# Mutating a nanobody against dihydroneopterin aldolase

Our target was dihydroneopterin aldolase, a folate biosynthesis enzyme, from Hyphomicrobiales. The site spanned helical surface, a strand near the chain's end and adjoining loops.

The target sequence: MNVTRTVIVRNLSIPISIGVHEHEKHGPQRLLVSVEAEIEPAGRADDRLDTTLDYDLICDFIRAQARQPHVELQETVARRVLDFTLGLPGVVKVMVETRKPDVFDDCDYVGSRLSAKVTK

The starting nanobody: EVQLVESGGGLVQPGGSLRLSCVGSGRTDNILFSGWYRQAPGQEPEFLARINNFDYIIYADSVKGRFTISRDLAKSTVYLQMDYLKPEDTAVYYCNAVSAEELEFAWGQGTQVTVSS

Structure prediction before any mutation:
Amino acid sequence: MNVTRTVIVRNLSIPISIGVHEHEKHGPQRLLVSVEAEIEPAGRADDRLDTTLDYDLICDFIRAQARQPHVELQETVARRVLDFTLGLPGVVKVMVETRKPDVFDDCDYVGSRLSAKVTK
Amino acid sequence: EVQLVESGGGLVQPGGSLRLSCVGSGRTDNILFSGWYRQAPGQEPEFLARINNFDYIIYADSVKGRFTISRDLAKSTVYLQMDYLKPEDTAVYYCNAVSAEELEFAWGQGTQVTVSS
């Protein structure tokens, strides 16, 4: 049986200084960040860590984005999280999605999604 | 495309130190992470250390406290400082890296480290 393992962080909410518009530069807004990180199965001479430690690292990195200077685009935050997560041992595929739920009254959110896969 | 070349290997007595260098060339402008592995004859490759572009560092338990990874972005170089070397550290040492553009491992050719009593 070939079983894959995915570590998931779903909609971690951070207060972050983000956006291109002037009204967005006067205080933080909620950004929801989700990550799915696929872990390589056993059988390679690869560095692997306990999955519990992996999602703690991911969540801590996401929370650290709230302390960064103002960013204009959701893609900037998503790319930082993607790049960090791809560098974790054993990770072969990552999806990162961000959501701004407070932008418009008539939609649930506007968001950005990035995905990448590392090939051997 | 990224090309990697290791250097700094050699013969050293037990308890000694070596510093390995991994110089990158070509498309080195967006490296996501770099690392070091080693392989002794007849053995599977062993992970040693990794550093990403946010300076997060992971070490294998077997070398923690003895080996230190670092990098110099201006020189496109990653280092492995190896202290308190033991005969068991004898191996060919390889560096690797993954770039954002290719998302594929690039490997160096390796450098021999021999620790002999």

Computation supplied every structure and every judgment of stronger, weaker or unchanged binding; nothing was measured. Each round mutated the nanobody's running best, and numbering ran sequentially along each chain.

## Lysine, serine and glutamate in place of Asn53, Ile58 and Phe105

In CDR2, Asn53 grazed the target's Asp83, while Ile58 met its Leu49 and Pro89. In CDR3, Phe105 lay against its Val118 and Lys120, hydrogen-bonding backbone to backbone with Thr119.

The predicted verdict was a gain, and this became the running best. Lys53 formed a salt bridge with Asp83, Ser58 kept Pro89, and Glu105 kept the backbone bond. The charge pairing plausibly helped, though no mutation was isolated.

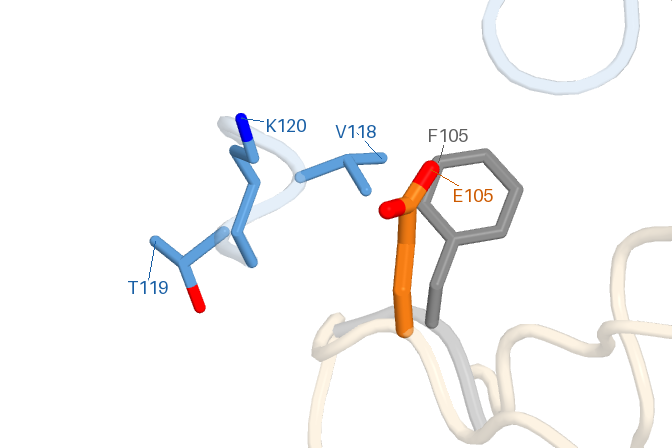
Glutamate in place of Phe105 beside Val118, Thr119 and Lys120, with the old side chain gray, the new orange and target residues blue. Here and below, any dashes link polar atoms that lie close in one sampled model; only those that persist from model to model count as bonds in the text.

## Leucines in place of Phe54, Tyr56 and Ser58

Within CDR2, Phe54 touched the target's Phe61, Arg80, Asp83 and Phe84; Tyr56 its Leu57, Phe84 and Leu88; and Ser58 its Pro89.

The predicted binding outlook was strongly negative. No reliable pose emerged, perhaps because leucines could not cover this surface as flat rings had.

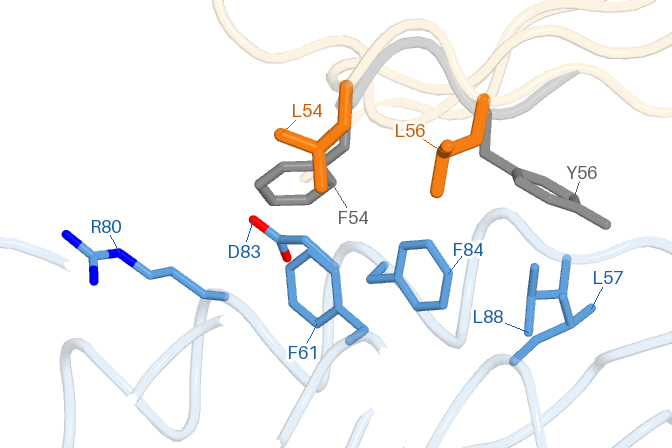
Leucines in place of Phe54 and Tyr56, overlaid on the earlier pose near target Leu57, Phe61 and Phe84.

## Glutamate, isoleucine and phenylalanine in place of Phe54, Ser58 and Glu105

Phe54 occupied the target's Phe61–Phe84 patch, Ser58 touched its Pro89, and Glu105 bonded to its Thr119.

Modelled in complex, the variant seemed a much weaker binder. It docked differently: Glu54 met Pro89, Ile58 met Val118, and Phe105 took over Phe61, Asp83 and Phe84, suggesting that this patch attracted an aromatic ring.

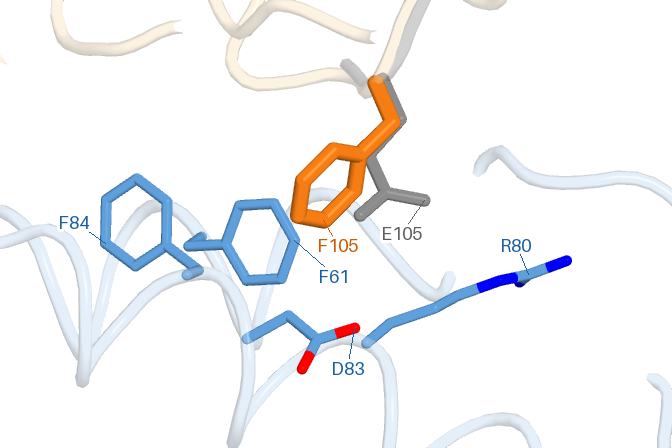
Phenylalanine in place of Glu105 near target Phe61, Asp83 and Phe84, with the old binder overlaid on the new pose.

## Serine, proline and aspartate in place of Asn52, Glu104 and Glu105

Asn52, in CDR2, touched the target's Gly87. Glu104 brushed its Thr119 and Lys120, next to Glu105's backbone bond.

With these mutations, the nanobody was expected to fall far below the running best. Its placement became uncertain. Proline restricts the backbone and may have disturbed CDR3's pairing with Thr119.

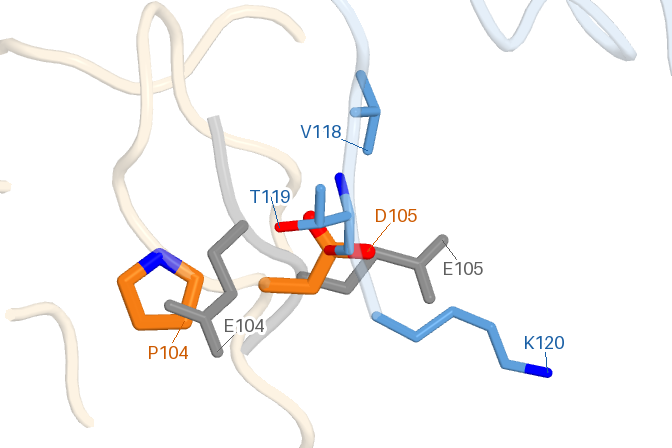
Proline and aspartate in place of Glu104 and Glu105, overlaid on the earlier pose near target Val118, Thr119 and Lys120.

## Tyrosine in place of Ser58

The small serine reached only the target's Pro89.

The computed verdict was a gain, and tyrosine joined the running best. It covered both Leu88 and Pro89, probably burying more nonpolar surface. Nearby, the nanobody's Arg50 gained a hydrogen bond to Gly87's backbone, Asn52 left Gly87, and Tyr56 traded Leu57 and Leu88 for Phe61.

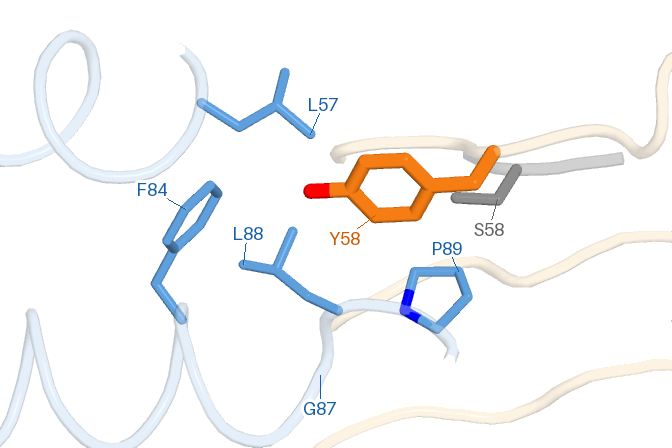
Tyrosine in place of Ser58 near target Gly87, Leu88 and Pro89.

## Phenylalanine in place of Tyr56

Tyr56 now rested against the target's Phe61 and Phe84.

The modelled outlook was neutral, so tyrosine stayed. Phenylalanine kept the same partners, suggesting the hydroxyl contributed little.

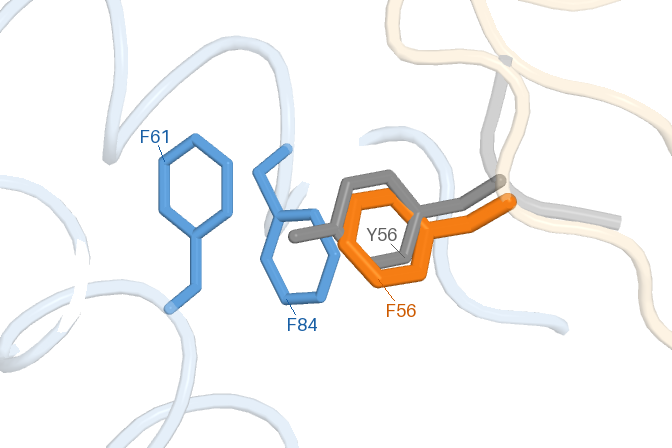
Phenylalanine in place of Tyr56 beside target Phe61 and Phe84.

## Tryptophan in place of Tyr58

Tyr58 covered the target's Leu88 and Pro89.

In the model, this variant bound about equally well, and it was not kept. Tryptophan covered the same residues and the nanobody's Arg50 gained contact with Pro89, but extra bulk apparently added little.

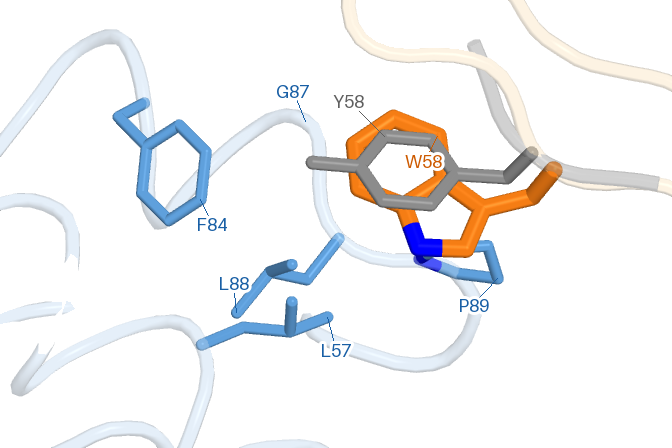
Tryptophan in place of Tyr58 near target Leu88 and Pro89.

## Lysine in place of Tyr56

The ring being replaced met the target's Phe61 and Phe84.

With lysine there, the nanobody was predicted to trail the running best badly. No convincing complex formed; a flexible, charged chain presumably suited those nonpolar rings poorly.

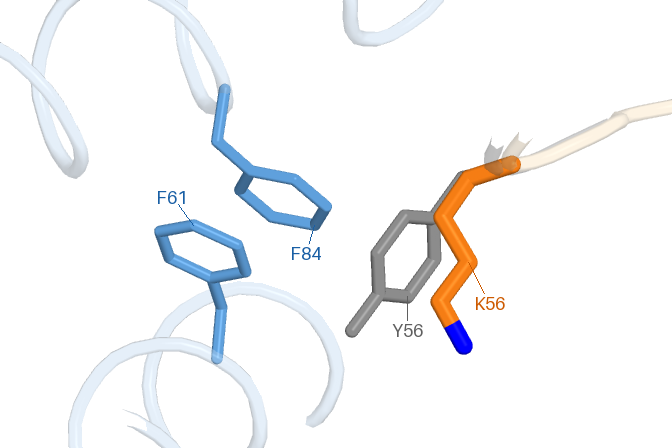
Lysine in place of Tyr56, overlaid on the earlier pose beside target Phe61 and Phe84.

## Leucine in place of Tyr56

Again, tyrosine's target partners were Phe61 and Phe84.

The predicted verdict was a loss. Leucine held Phe84 but missed Phe61, and among other shifts, the nanobody's Arg50 lost its bond to Gly87 while Asn52 gained one. Hydrophobicity without a ring seemed insufficient.

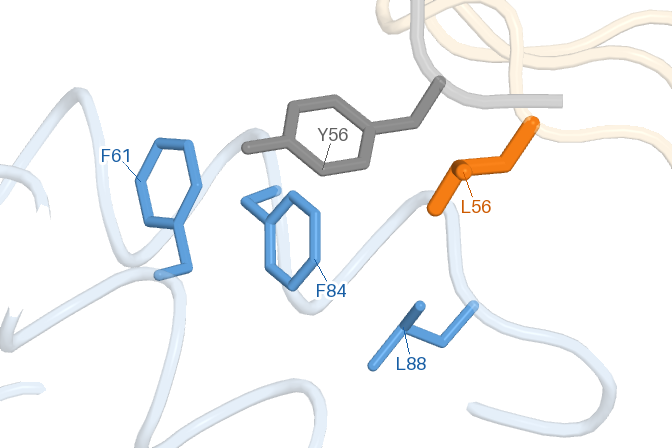
Leucine in place of Tyr56 near target Phe61, Phe84 and Leu88.

## Threonine, tyrosine and arginine in place of Leu32, Phe33 and Tyr56

In CDR1, Leu32 touched the target's Asp83 and Leu86, and Phe33 its Leu86 and Gly87. Tyr56 met its Phe61 and Phe84.

The computed outlook was very poor, with no dependable pose. Arginine may have repeated lysine's mismatch, although the more polar CDR1 could also have contributed.

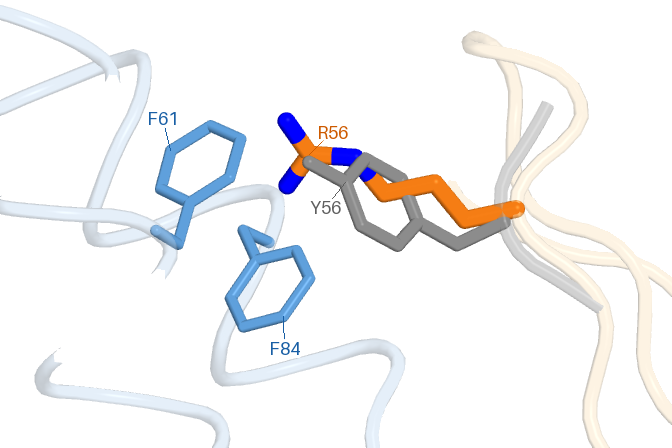
Arginine in place of Tyr56, overlaid on the earlier pose beside target Phe61 and Phe84.

## Aspartate, glutamate and aspartate in place of Asn30, Phe54 and Ser99

Asn30 in CDR1 and Ser99 in CDR3 had no lasting contacts, whereas Phe54 touched the target's Phe61, Arg80, Asp83 and Phe84.

The modelled variant seemed a weaker binder. Neither aspartate engaged, and Glu54 retained only Phe61, though the nanobody's Ala100 gained a backbone hydrogen bond to the target's Arg79. Placing an acid near Asp83 at the ring's expense was the likeliest cause.

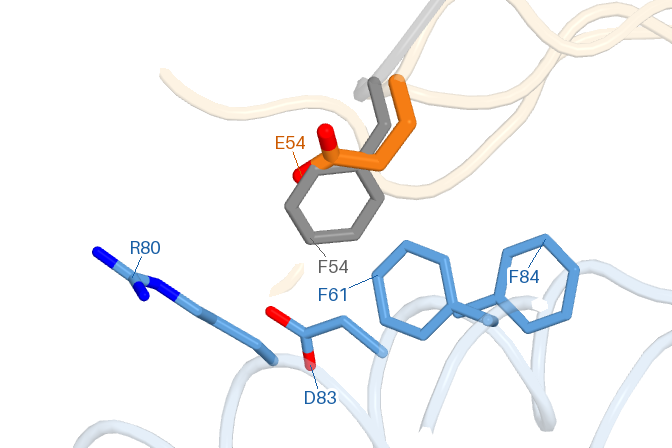
Glutamate in place of Phe54 near target Phe61, Arg80, Asp83 and Phe84.

## Tyrosine in place of Phe54

Phe54 nestled among the target's Phe61, Arg80, Asp83 and Phe84.

Carrying tyrosine, the nanobody was expected to underperform the running best. The ring lost Arg80 but kept its other partners, so perhaps the hydroxyl was hard to accommodate.

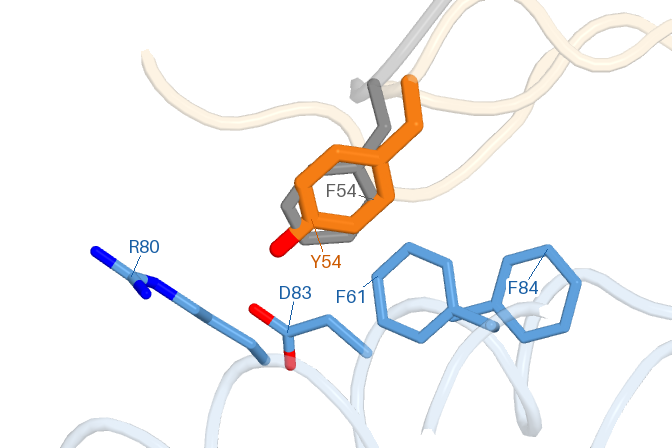
Tyrosine in place of Phe54 near target Phe61, Arg80, Asp83 and Phe84.

## Lysine in place of Phe33

Phe33 lay over the target's Leu86 and Gly87.

The computed verdict was a large loss. Lysine touched Gly87 and hydrogen-bonded to Leu86's backbone, but the nanobody's Arg50 lost its bonds to Gly87 and Leu88, and its framework Phe47 left Pro89. The ring had probably helped seat those neighbors.

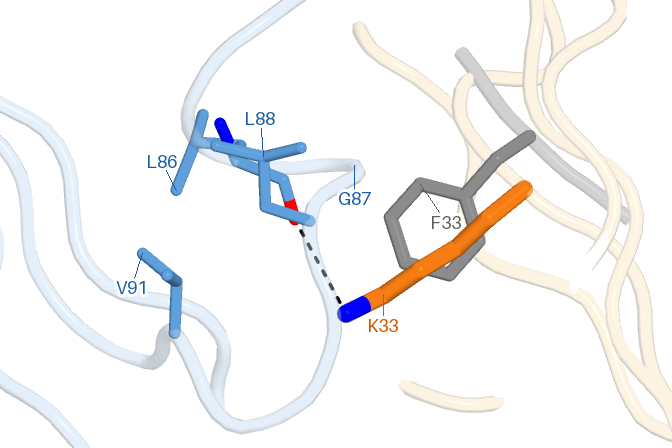
Lysine in place of Phe33 near target Leu86, Gly87 and Leu88.

## Phenylalanine in place of Tyr58

Tyrosine's target partners here were Leu88 and Pro89.

The predicted outlook was neutral, and tyrosine remained. Phenylalanine preserved those contacts, so the ring appeared to matter more than its decoration.

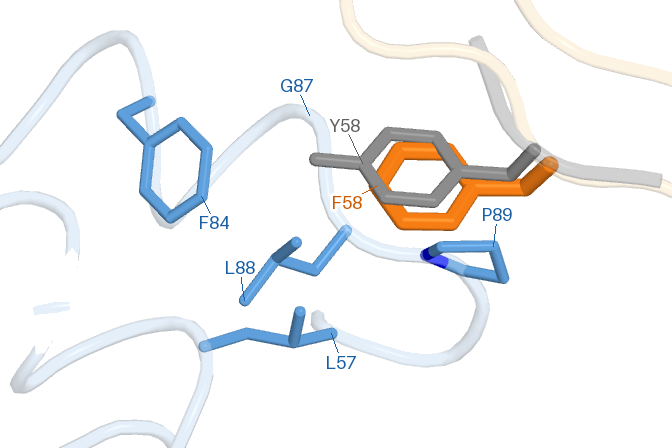
Phenylalanine in place of Tyr58 near target Leu88 and Pro89.

## Tryptophan, aspartate and glutamate in place of Leu32, Ala100 and Leu103

Leu32 met the target's Asp83 and Leu86. In CDR3, Ala100 skimmed its Arg79, and Leu103 hydrogen-bonded through the backbone to its Thr119.

As modelled, the variant seemed far weaker, and it found no trustworthy pose. Crowding or added negative charge might have been responsible; the contacts could not say.

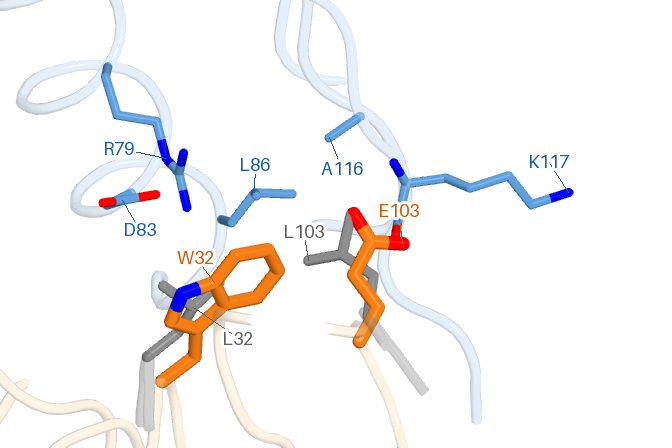
Tryptophan and glutamate in place of Leu32 and Leu103 near target Asp83, Leu86, Ala116 and Lys117.

## Methionine in place of Arg50

Arg50, in CDR2, hydrogen-bonded to the backbone of the target's Gly87 and Leu88.

With methionine, the nanobody was predicted to lag the running best. Met50 touched Gly87, Leu88 and Pro89 but could not donate those bonds, which probably mattered. The nanobody's Asn52 bonded to Gly87 instead, while Phe47, Phe54 and Tyr56 shed contacts.

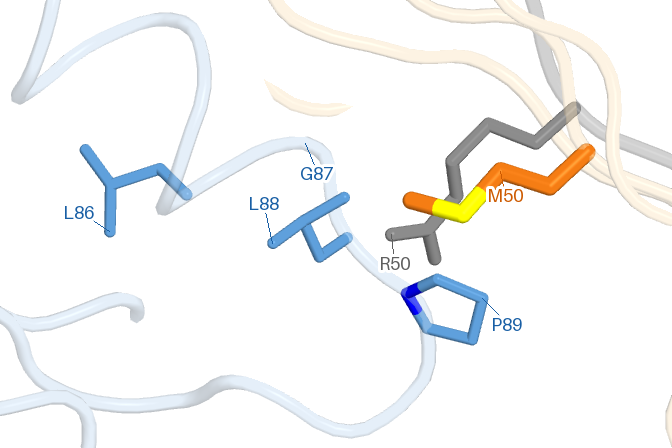
Methionine in place of Arg50 near target Gly87, Leu88 and Pro89.

## Asparagine, valine and threonine in place of Lys53, Phe54 and Glu104

Lys53 paired with the target's Asp83, Phe54 filled its Phe61–Phe84 patch, and Glu104 brushed its Thr119 and Lys120.

The predicted verdict was a heavy loss. Asn53 only grazed Asp83, and Val54 reached just Phe84. Thr104 hydrogen-bonded to Thr119, apparently too little to offset losing both salt bridge and ring.

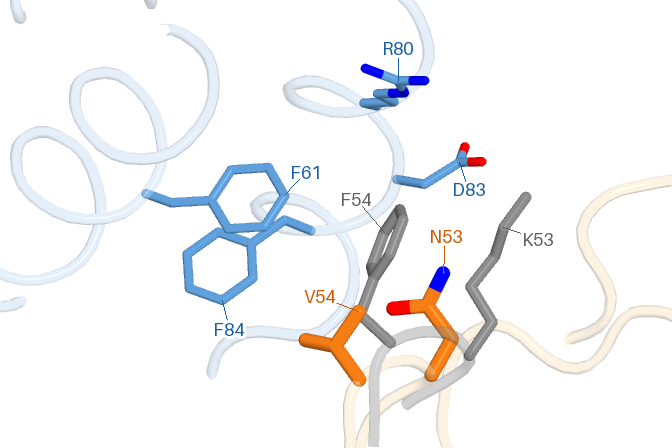
Asparagine and valine in place of Lys53 and Phe54 near target Phe61, Asp83 and Phe84.

## Serine, leucine and histidine in place of Arg50, Phe54 and Glu104

Arg50 held the target's Gly87 and Leu88 backbone, Phe54 its aromatic patch, and Glu104 lightly touched its Thr119 and Lys120.

The computed outlook was sharply negative, and no credible pose appeared. Removing both Arg50 and Phe54, each costly to change alone, was the probable reason.

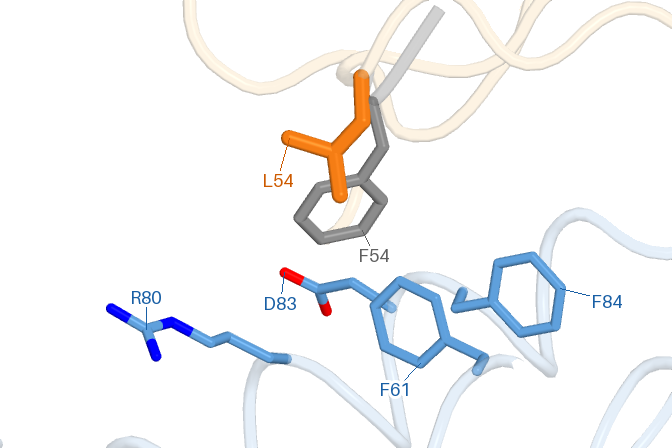
Leucine in place of Phe54, overlaid on the earlier pose near target Phe61, Arg80, Asp83 and Phe84.

## What the predictions favored

The overall best carried Lys53, Tyr58 and Glu105. It had a confidently modelled interface and was predicted to bind far better than the starting nanobody.

Its sequence: EVQLVESGGGLVQPGGSLRLSCVGSGRTDNILFSGWYRQAPGQEPEFLARINKFDYIYYADSVKGRFTISRDLAKSTVYLQMDYLKPEDTAVYYCNAVSAEELEEAWGQGTQVTVSS

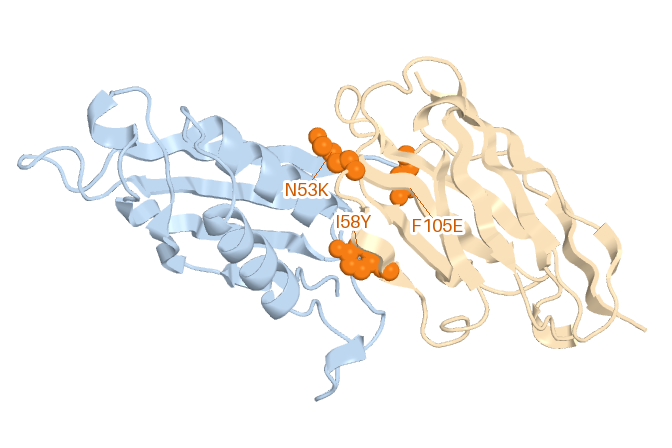
The final complex, with the target pale blue, the nanobody pale orange and side chains that differ from the start as orange spheres.

The predictions favored aromatic rings from CDR2. Against the target's Phe61 and Phe84, they preferred phenylalanine at nanobody position 54 and tyrosine or phenylalanine at 56. Over its Leu88 and Pro89, tyrosine, phenylalanine or tryptophan served at 58. In CDR1, they favored keeping Phe33 over the target's Leu86 and Gly87.

Polar contacts framed these rings: the nanobody's Arg50 bonded to the target's Gly87 and Leu88 backbone, and positions 103 and 105 paired through their backbones with its Thr119. Lys53 opposite the target's Asp83 looked useful, though it was never tested alone.

The predictions argued against charged side chains at nanobody positions 33, 54 and 56, aliphatic replacements at 54 and 56, a hydroxyl at 54, and trading Arg50's hydrogen bonds for nonpolar contact.